# Designing a nanobody against a bacterial SCP2 domain

The target was a bacterial protein containing an SCP2 sterol-binding domain, and the sequence used may represent just that domain. The binding site was a largely helical, methionine-rich surface with charged residues along one edge. The binder was a 114-residue nanobody, numbered here sequentially rather than by an antibody scheme.

Target sequence: MSTPKDIFETRIANKTANADLQKKINAVFRFDLSGPQGGTWIVDFKPGTAGVRQAPEQAQCTVGLTDTDFLAMLDGQMDPTRAFMSGKIKVTGEMMLAMKLGQLFQ

Starting nanobody: QVQLVESGGGLVQAEGSLRLSCLVSGDVFIYANVGWYRQAPGKQREFVARIGLFGVIKYADSVRGRFTISKDNSKKTLYLQMGSLQPEDTAVYYCRLEFYDVYWGQGTQVTVSS

In silico complex, binder last:
């Protein structure tokens, strides 16, 4: 099973390089993952600066969850809405931007 | 109190298209699982499609590729674009919102003639 680091540095990084996704999303996200395989990743979909960075930068929308919950959500084992309702996911900043993250979870 | 109002149902011939709308009276719309269920006469209500947080979408296998769910958060409106309609799609279509509690609309009739 892939780690969060592997996923950010391969699958998600590849998505940030996609010009159509950059235009559709055009925003910067921060993922704060807790747990043994956690960390802070910036997922940048802005044209000109797009990419993935492991850094504690400010972002327009911040998503917080455990490393294991992140993996479960990517595998389709966890519904994001229900996880949010149960307090497993915290979303702060521009909440409307969170609706664009579905491209990352397919 | 959350209220859901469906519209756009009607009579359509097979292979035709319809677009259903569901207007939602609350900001919870943005975060909730919102979706469509349908119930044909004599059958149990069944899942059709939903869209939730992060824009994650699910479809029933029977409608995948033919139906498209979407929403407009600024208008608090959920849509279902139904294409390639068949008589088996005939049902009352219900809008459903889930965010801690579950809310249902009153339904809109879709009738597909051969």

All structures and substitution effects were inferred from computer predictions, not measured. Each design was built on, and compared with, the best one so far, called the template.

At the start, the binder's CDR1 touched target Met95 and Met96 and hydrogen bonded to Asp79 and Thr81. CDR2 set Phe54 among hydrophobic target side chains, while CDR3 lay against target Arg82, Phe84 and Met85.

## 1. Positions 30 and 33

Applied to this binder, isoleucine 30 to histidine with asparagine 33 to serine was predicted to be highly detrimental to binding. Ile30 had packed against target Met96, and Asn33 had hydrogen bonded to target Asp79 and Thr81. Histidine is more polar and serine shorter, so either could have weakened CDR1's hold, but no reliable pose emerged to check.

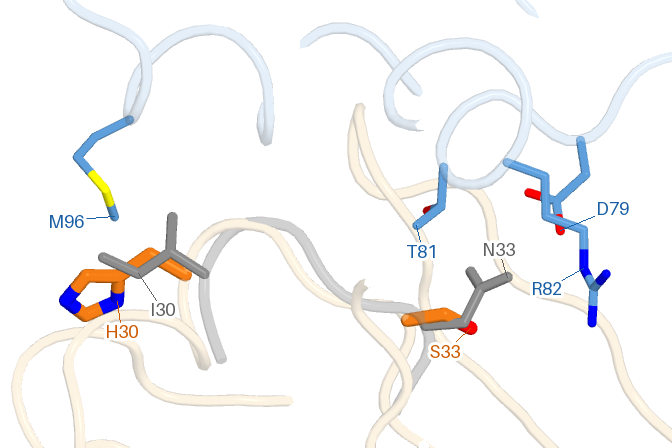
Isoleucine 30 to histidine and asparagine 33 to serine near target Asp79, Thr81, Arg82 and Met96, with old side chains gray, new ones orange and target residues blue. The close-ups each come from a single predicted structure, whose polar contacts are dashed; the description keeps to bonds found in a majority of the models.

## 2. Positions 98, 99 and 100

Within CDR3, changing glutamate 98 to serine, phenylalanine 99 to tyrosine and tyrosine 100 to aspartate sharply decreased predicted affinity. Glu98 had formed a salt bridge with target Arg82, and both aromatics had rested on target Met85. The binding mode became uncertain. Losing the charge pair or putting a carboxylate beside methionine could each have contributed.

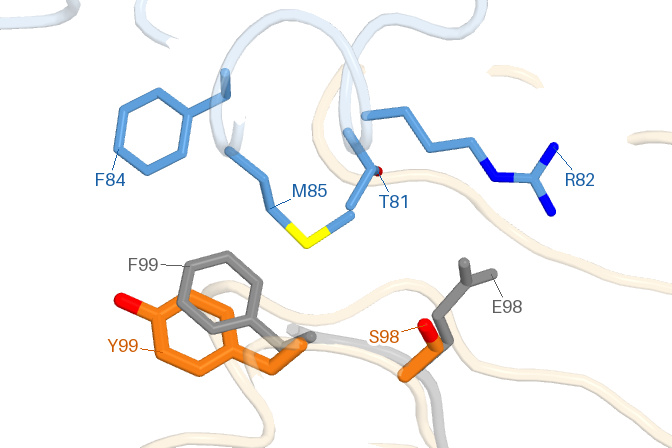
Glutamate 98 to serine and phenylalanine 99 to tyrosine, overlaid on the template's pose, with target Thr81, Arg82, Phe84 and Met85.

## 3. Position 100

The tyrosine 100 to isoleucine variant was predicted to bind more weakly than the template. Tyrosine had packed on target Met85 and hydrogen bonded to its backbone, whereas isoleucine hardly reached it. A new backbone hydrogen bond between binder Gly55 and target Met99 apparently did not compensate.

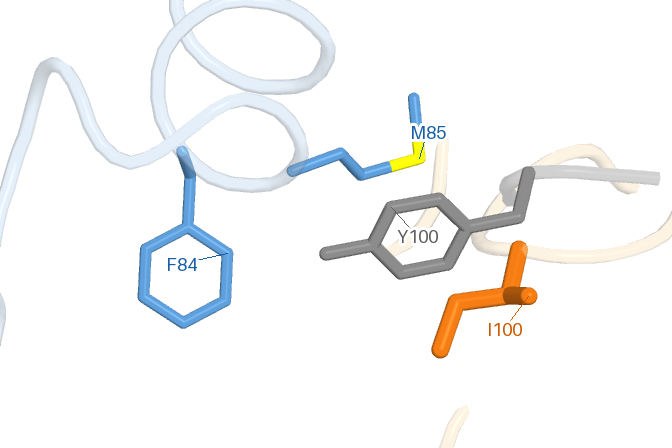
Tyrosine 100 to isoleucine beside target Phe84 and Met85.

## 4. Position 100

Here tyrosine 100 to arginine was examined, and it enhanced predicted binding. Arginine grazed target Met85 just as isoleucine had, so local contacts did not explain their opposite outcomes. Elsewhere, binder Phe54 gained target Thr81 and Phe84 but lost Met73, binder Lys71 reached target Met99, and binder Leu53 stopped packing on target Pro80 and Thr81. This design became the template.

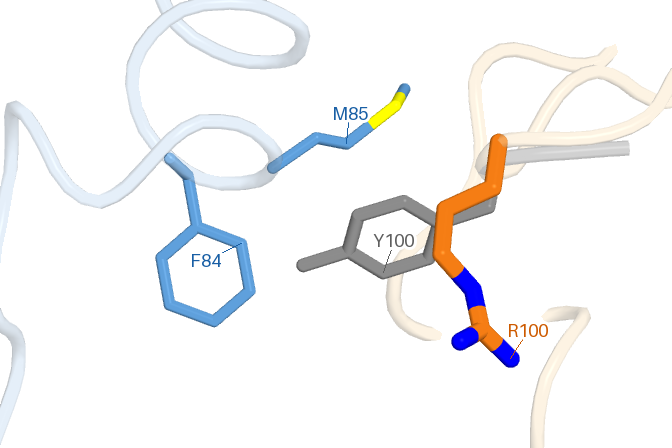
Tyrosine 100 to arginine beside target Phe84 and Met85.

## 5. Positions 33, 56 and 101

Asparagine 33 to glutamate, valine 56 to isoleucine and aspartate 101 to glycine gave a binder predicted to be on par with the template. Glu33 traded hydrogen bonds for a salt bridge with target Arg82, but sat near the similarly charged Asp79. Ile56 added packing on target Pro80 and Gly102, while position 101 made no lasting contact either way. Binder Leu53 lost its backbone hydrogen bond to target Thr81. Gains and losses may have cancelled, and the template stayed.

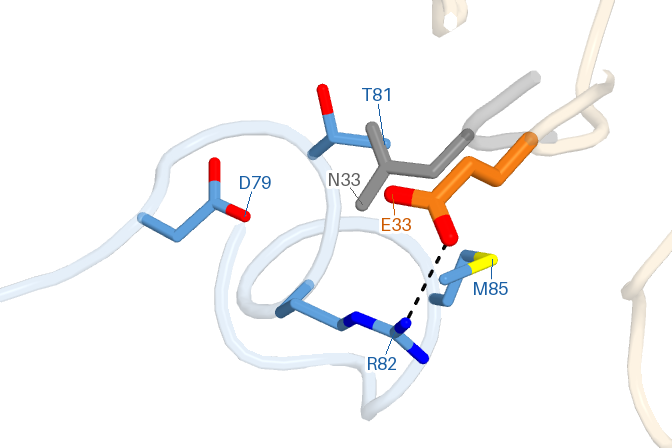
Asparagine 33 to glutamate among target Asp79, Thr81, Arg82 and Met85.

## 6. Positions 33 and 54

For asparagine 33 to serine with phenylalanine 54 to isoleucine, predicted binding was much lower. Phe54 had filled a hydrophobic pocket lined by target Pro80, Phe84, Ile89, Val91, Ala98, Leu101 and Phe105. A smaller, branched side chain would probably fill it poorly. However, the design had no dependable pose, and Ser33 may have shared the blame.

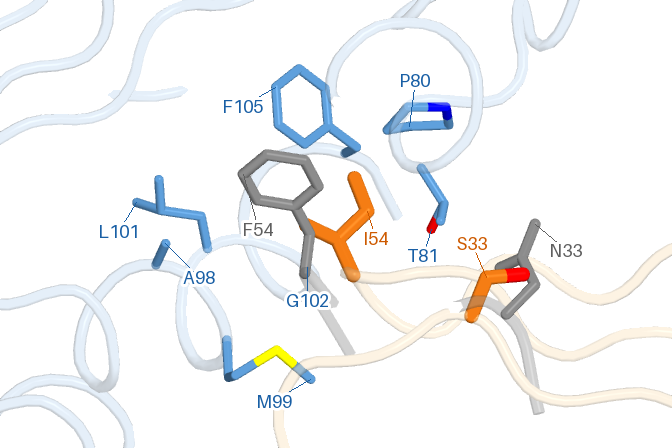
Phenylalanine 54 to isoleucine and asparagine 33 to serine, with target Pro80, Thr81, Ala98, Met99, Leu101, Gly102 and Phe105.

## 7. Positions 53 and 101

Leucine 53 to phenylalanine with aspartate 101 to glycine was predicted to benefit binding. Phe53 kept leucine's backbone hydrogen bond to target Thr81 and its packing on Phe84, and also reached Ala98 and Met99. Binder Tyr31 shifted from target Met95 to Met96, and the framework contacts of Lys71 and Asn73 disappeared. The ring's wider hydrophobic coverage was the likelier cause, since Gly101 had no consistent contact, though the two were not separated. Both were carried into the new template.

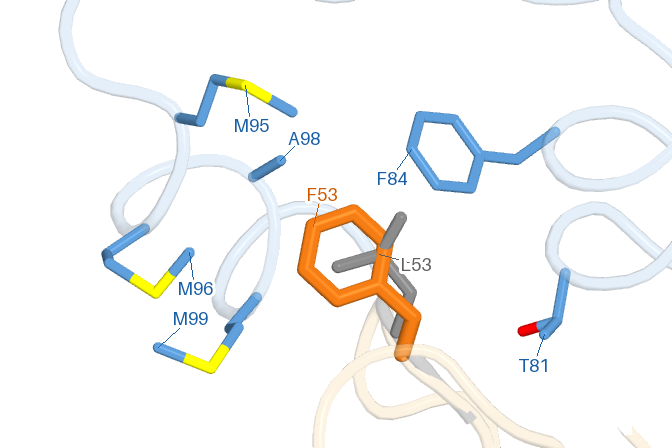
Leucine 53 to phenylalanine with target Thr81, Phe84, Met95, Met96, Ala98 and Met99.

## 8. Position 53

Within the binder, changing phenylalanine 53 to aspartate greatly decreased predicted affinity. No trustworthy pose remained. The ring had covered target Phe84, Ala98 and Met99, a nonpolar patch where a carboxylate would presumably lose water without finding a partner.

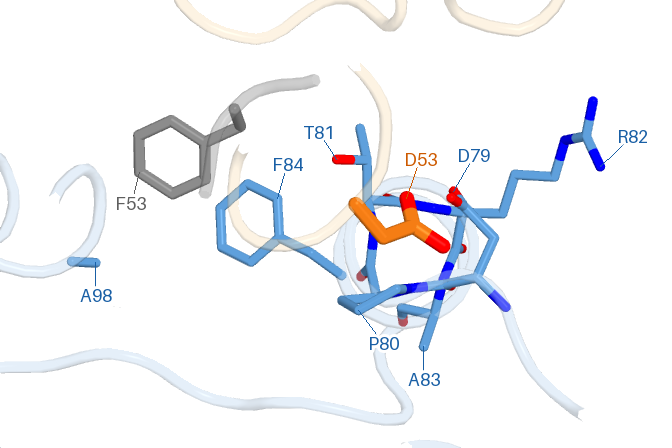
Phenylalanine 53 to aspartate, overlaid on the template's pose, with target Asp79 through Phe84 and Ala98.

## 9. Positions 31 and 50

With tyrosine 31 to leucine and arginine 50 to glutamate, the variant was predicted to bind far more weakly. Tyr31 had packed on target Phe84 and Met96, while leucine only brushed the surface. Arg50 had paired with target Asp79 while sitting near Arg82. Glu50 reversed this, pairing with Arg82 but approaching Asp79, and binder Lys58 took up arginine's former role. With the charges still mixed, lost aromatic packing was a plausible, unproven cause.

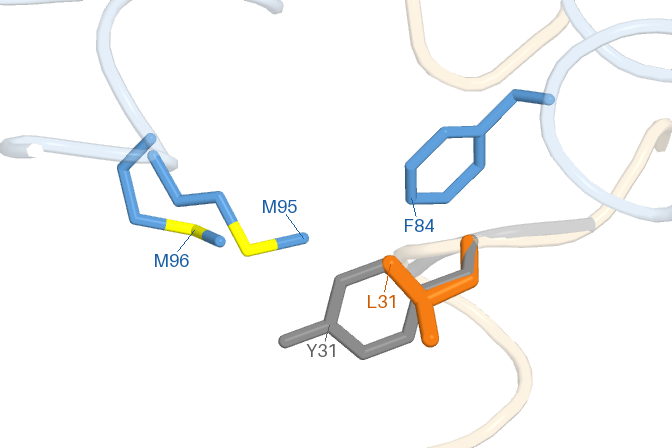
Tyrosine 31 to leucine beside target Phe84, Met95 and Met96.

## 10. Positions 33 and 56

Asparagine 33 to tyrosine was examined together with valine 56 to leucine, and predicted binding was strongly diminished. Tyr33 kept the hydrogen bond to target Asp79 and spread onto Arg82 and Met85, while Leu56 added target Pro80 and Gly102. Meanwhile, binder Tyr31 lost target Met96, and binder Arg50 lost its salt bridge. The extra bulk may have displaced neighbors, a reminder that more contact need not mean a better fit.

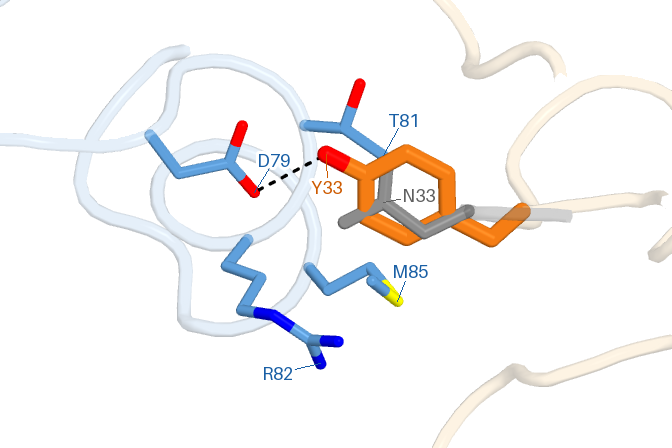
Asparagine 33 to tyrosine among target Asp79, Thr81, Arg82 and Met85.

## 11. Position 53

Phenylalanine 53 to valine made for a likely poorer binder in the prediction. Valine retained the backbone hydrogen bond to target Thr81 and packing on Phe84, but fell short of Ala98 and Met99. Binder Tyr31 slid back from target Met96 to Met95. This single substitution supported the idea that the ring's reach mattered.

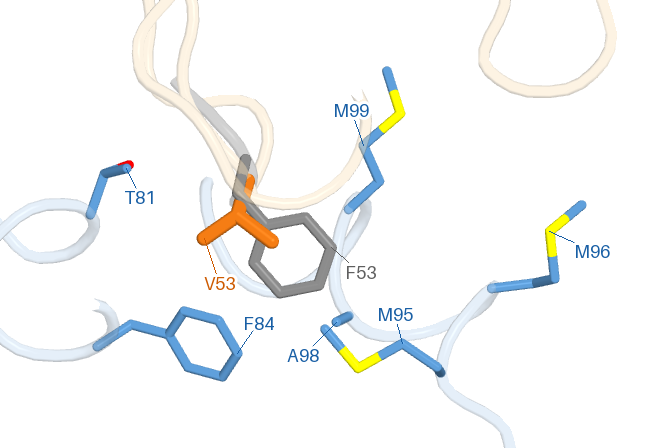
Phenylalanine 53 to valine with target Thr81, Phe84, Met95, Met96, Ala98 and Met99.

## 12. Positions 30, 53 and 98

For isoleucine 30 to leucine, phenylalanine 53 to valine and glutamate 98 to leucine, predicted binding was far lower. The binder could not be placed with confidence. Val53 alone had cost less, which implicated at least one other substitution. Leu98 could not replace glutamate's salt bridge to target Arg82, making it a stronger suspect than the conservative swap beside target Met96.

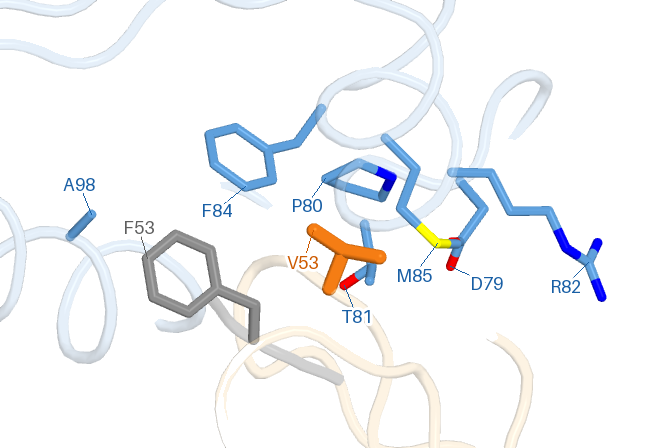
Phenylalanine 53 to valine, overlaid on the template's pose, with target Asp79 through Arg82, Phe84, Met85 and Ala98.

## 13. Position 31

Applied alone, tyrosine 31 to asparagine was predicted to be detrimental. Asparagine still touched target Phe84 but lost Met96, despite new contacts from binder Asn33 to target Thr81 and binder Val56 to target Gly102. Together with the leucine variant, this suggested that a large ring was needed to span Phe84 and Met96.

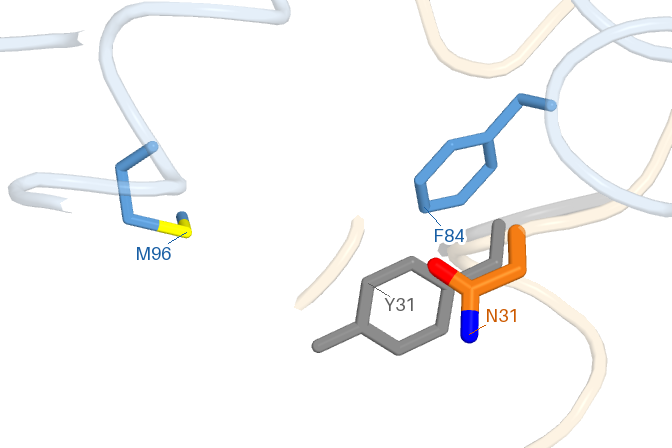
Tyrosine 31 to asparagine beside target Phe84 and Met96.

## 14. Positions 53, 56 and 57

Within CDR2, changing phenylalanine 53 to tryptophan, valine 56 to isoleucine and isoleucine 57 to leucine markedly decreased predicted affinity. Trp53 reached target Val91 and Met95 but left Met99. Ile56 exchanged target Gln106 for Pro80, and position 57 lost its backbone hydrogen bond to Gln106. Binder Tyr31 also lost target Phe84, and binder Phe54 lost target Phe105. Tryptophan may have crowded the neighboring rings, though it was not tested alone.

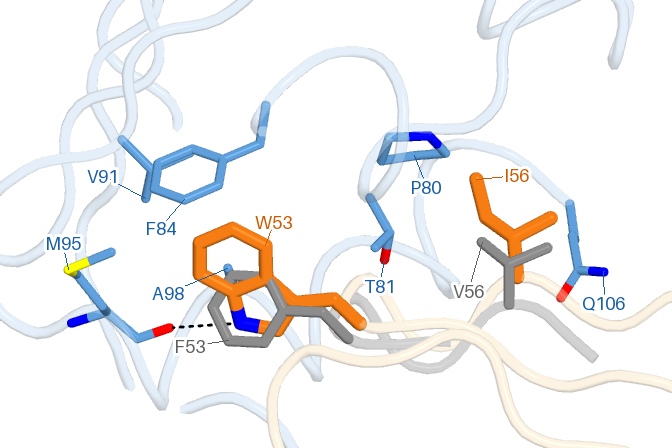
Phenylalanine 53 to tryptophan and valine 56 to isoleucine, with target Pro80, Thr81, Phe84, Val91, Met95, Ala98 and Gln106.

## 15. Positions 50, 99 and 100

The variant combining arginine 50 to asparagine, phenylalanine 99 to glycine and arginine 100 to tyrosine was predicted to bind tighter. Asn50 had no persistent contact, dropping both the salt bridge to target Asp79 and the repulsion from target Arg82. Gly99 largely let go of target Met85, while the restored Tyr100 packed on it. Relieved repulsion or a freer CDR3 might have helped, but no substitution could be credited individually. All three entered the template.

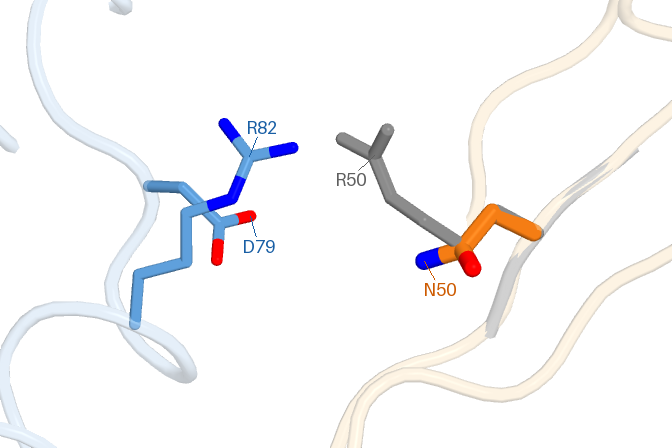
Arginine 50 to asparagine near target Asp79 and Arg82.

## 16. Positions 53, 54 and 99

Here phenylalanine 53 to isoleucine, phenylalanine 54 to tyrosine and glycine 99 to leucine were examined, and they greatly diminished predicted binding. The pose was too uncertain to read. Ile53 probably covered less of target Met96, Ala98 and Met99, and Tyr54 would have brought a hydroxyl into the hydrophobic pocket. The effect of Leu99, replacing a glycine that scarcely met target Met85, was unclear.

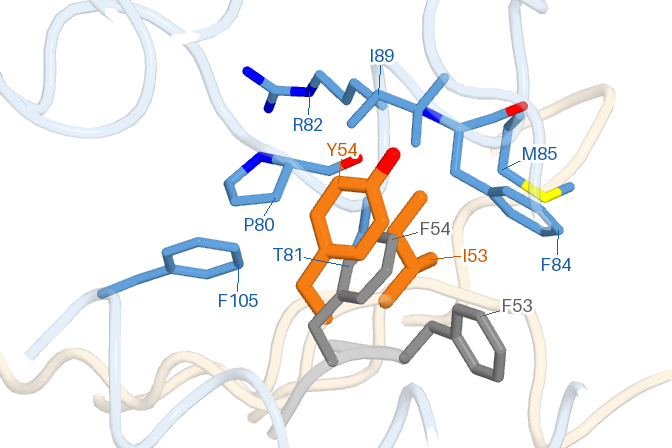
Phenylalanine 53 to isoleucine and phenylalanine 54 to tyrosine, overlaid on the template's pose, with target Pro80, Thr81, Arg82, Phe84, Met85, Ile89 and Phe105.

## 17. Positions 52 and 54

Glycine 52 to lysine with phenylalanine 54 to glutamate gave what was predicted to be a much poorer binder. No convincing complex formed. Gly52 had lain lightly against target Thr81, perhaps leaving little room for lysine, and Glu54 would have put a charge in the nonpolar pocket.

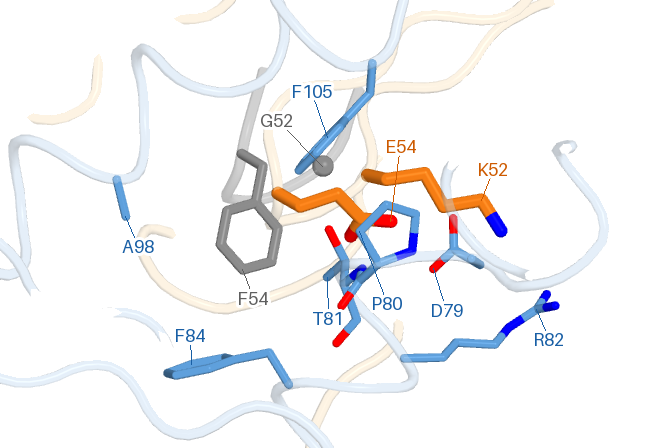
Glycine 52 to lysine and phenylalanine 54 to glutamate, overlaid on the template's pose, with target Asp79 through Arg82, Phe84, Ala98 and Phe105.

## What the predictions favored

Design 15 was the best overall, with a confidently modelled interface and far better predicted binding than the starting nanobody. It carried Asn50, Phe53, Gly99 and Gly101, with position 100 back at tyrosine.

Final nanobody: QVQLVESGGGLVQAEGSLRLSCLVSGDVFIYANVGWYRQAPGKQREFVANIGFFGVIKYADSVRGRFTISKDNSKKTLYLQMGSLQPEDTAVYYCRLEGYGVYWGQGTQVTVSS

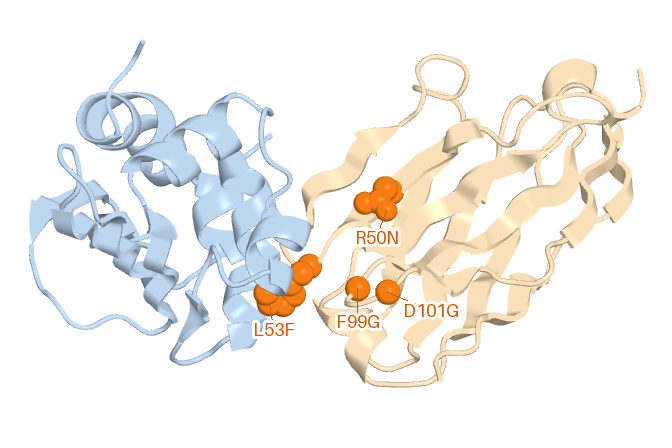
The final complex, with the target pale blue, the binder pale orange and side chains that differ from the start as orange spheres.

Above all, the predictions favored adjacent phenylalanines in CDR2. Binder Phe54 filled the pocket bounded by target Pro80, Ile89, Val91, Leu101 and Phe105, and its backbone hydrogen bonded to Gly102. Every design replacing it fared badly, although each carried other substitutions. Binder Phe53 covered target Phe84, Met96, Ala98 and Met99, where valine and especially aspartate did worse.

Around that core, the models favored an aromatic at binder position 31 spanning target Phe84 and Met96, and modest hydrophobic side chains at 30 and 56 against target Met96 and Phe105. Binder Tyr100 covered target Met85, although arginine also served in an earlier template.

At the charged edge, the favored arrangement paired binder Asn33 with target Asp79 and binder Glu98 with target Arg82, leaving position 50 neutral. Because those opposite target charges sat close together, a charged residue at 33 or 50 attracted one while repelling the other. The predictions argued against charge in the hydrophobic core and against shrinking the rings at 31, 53 and 54, and more tentatively against extra bulk at 33, 52 and 53.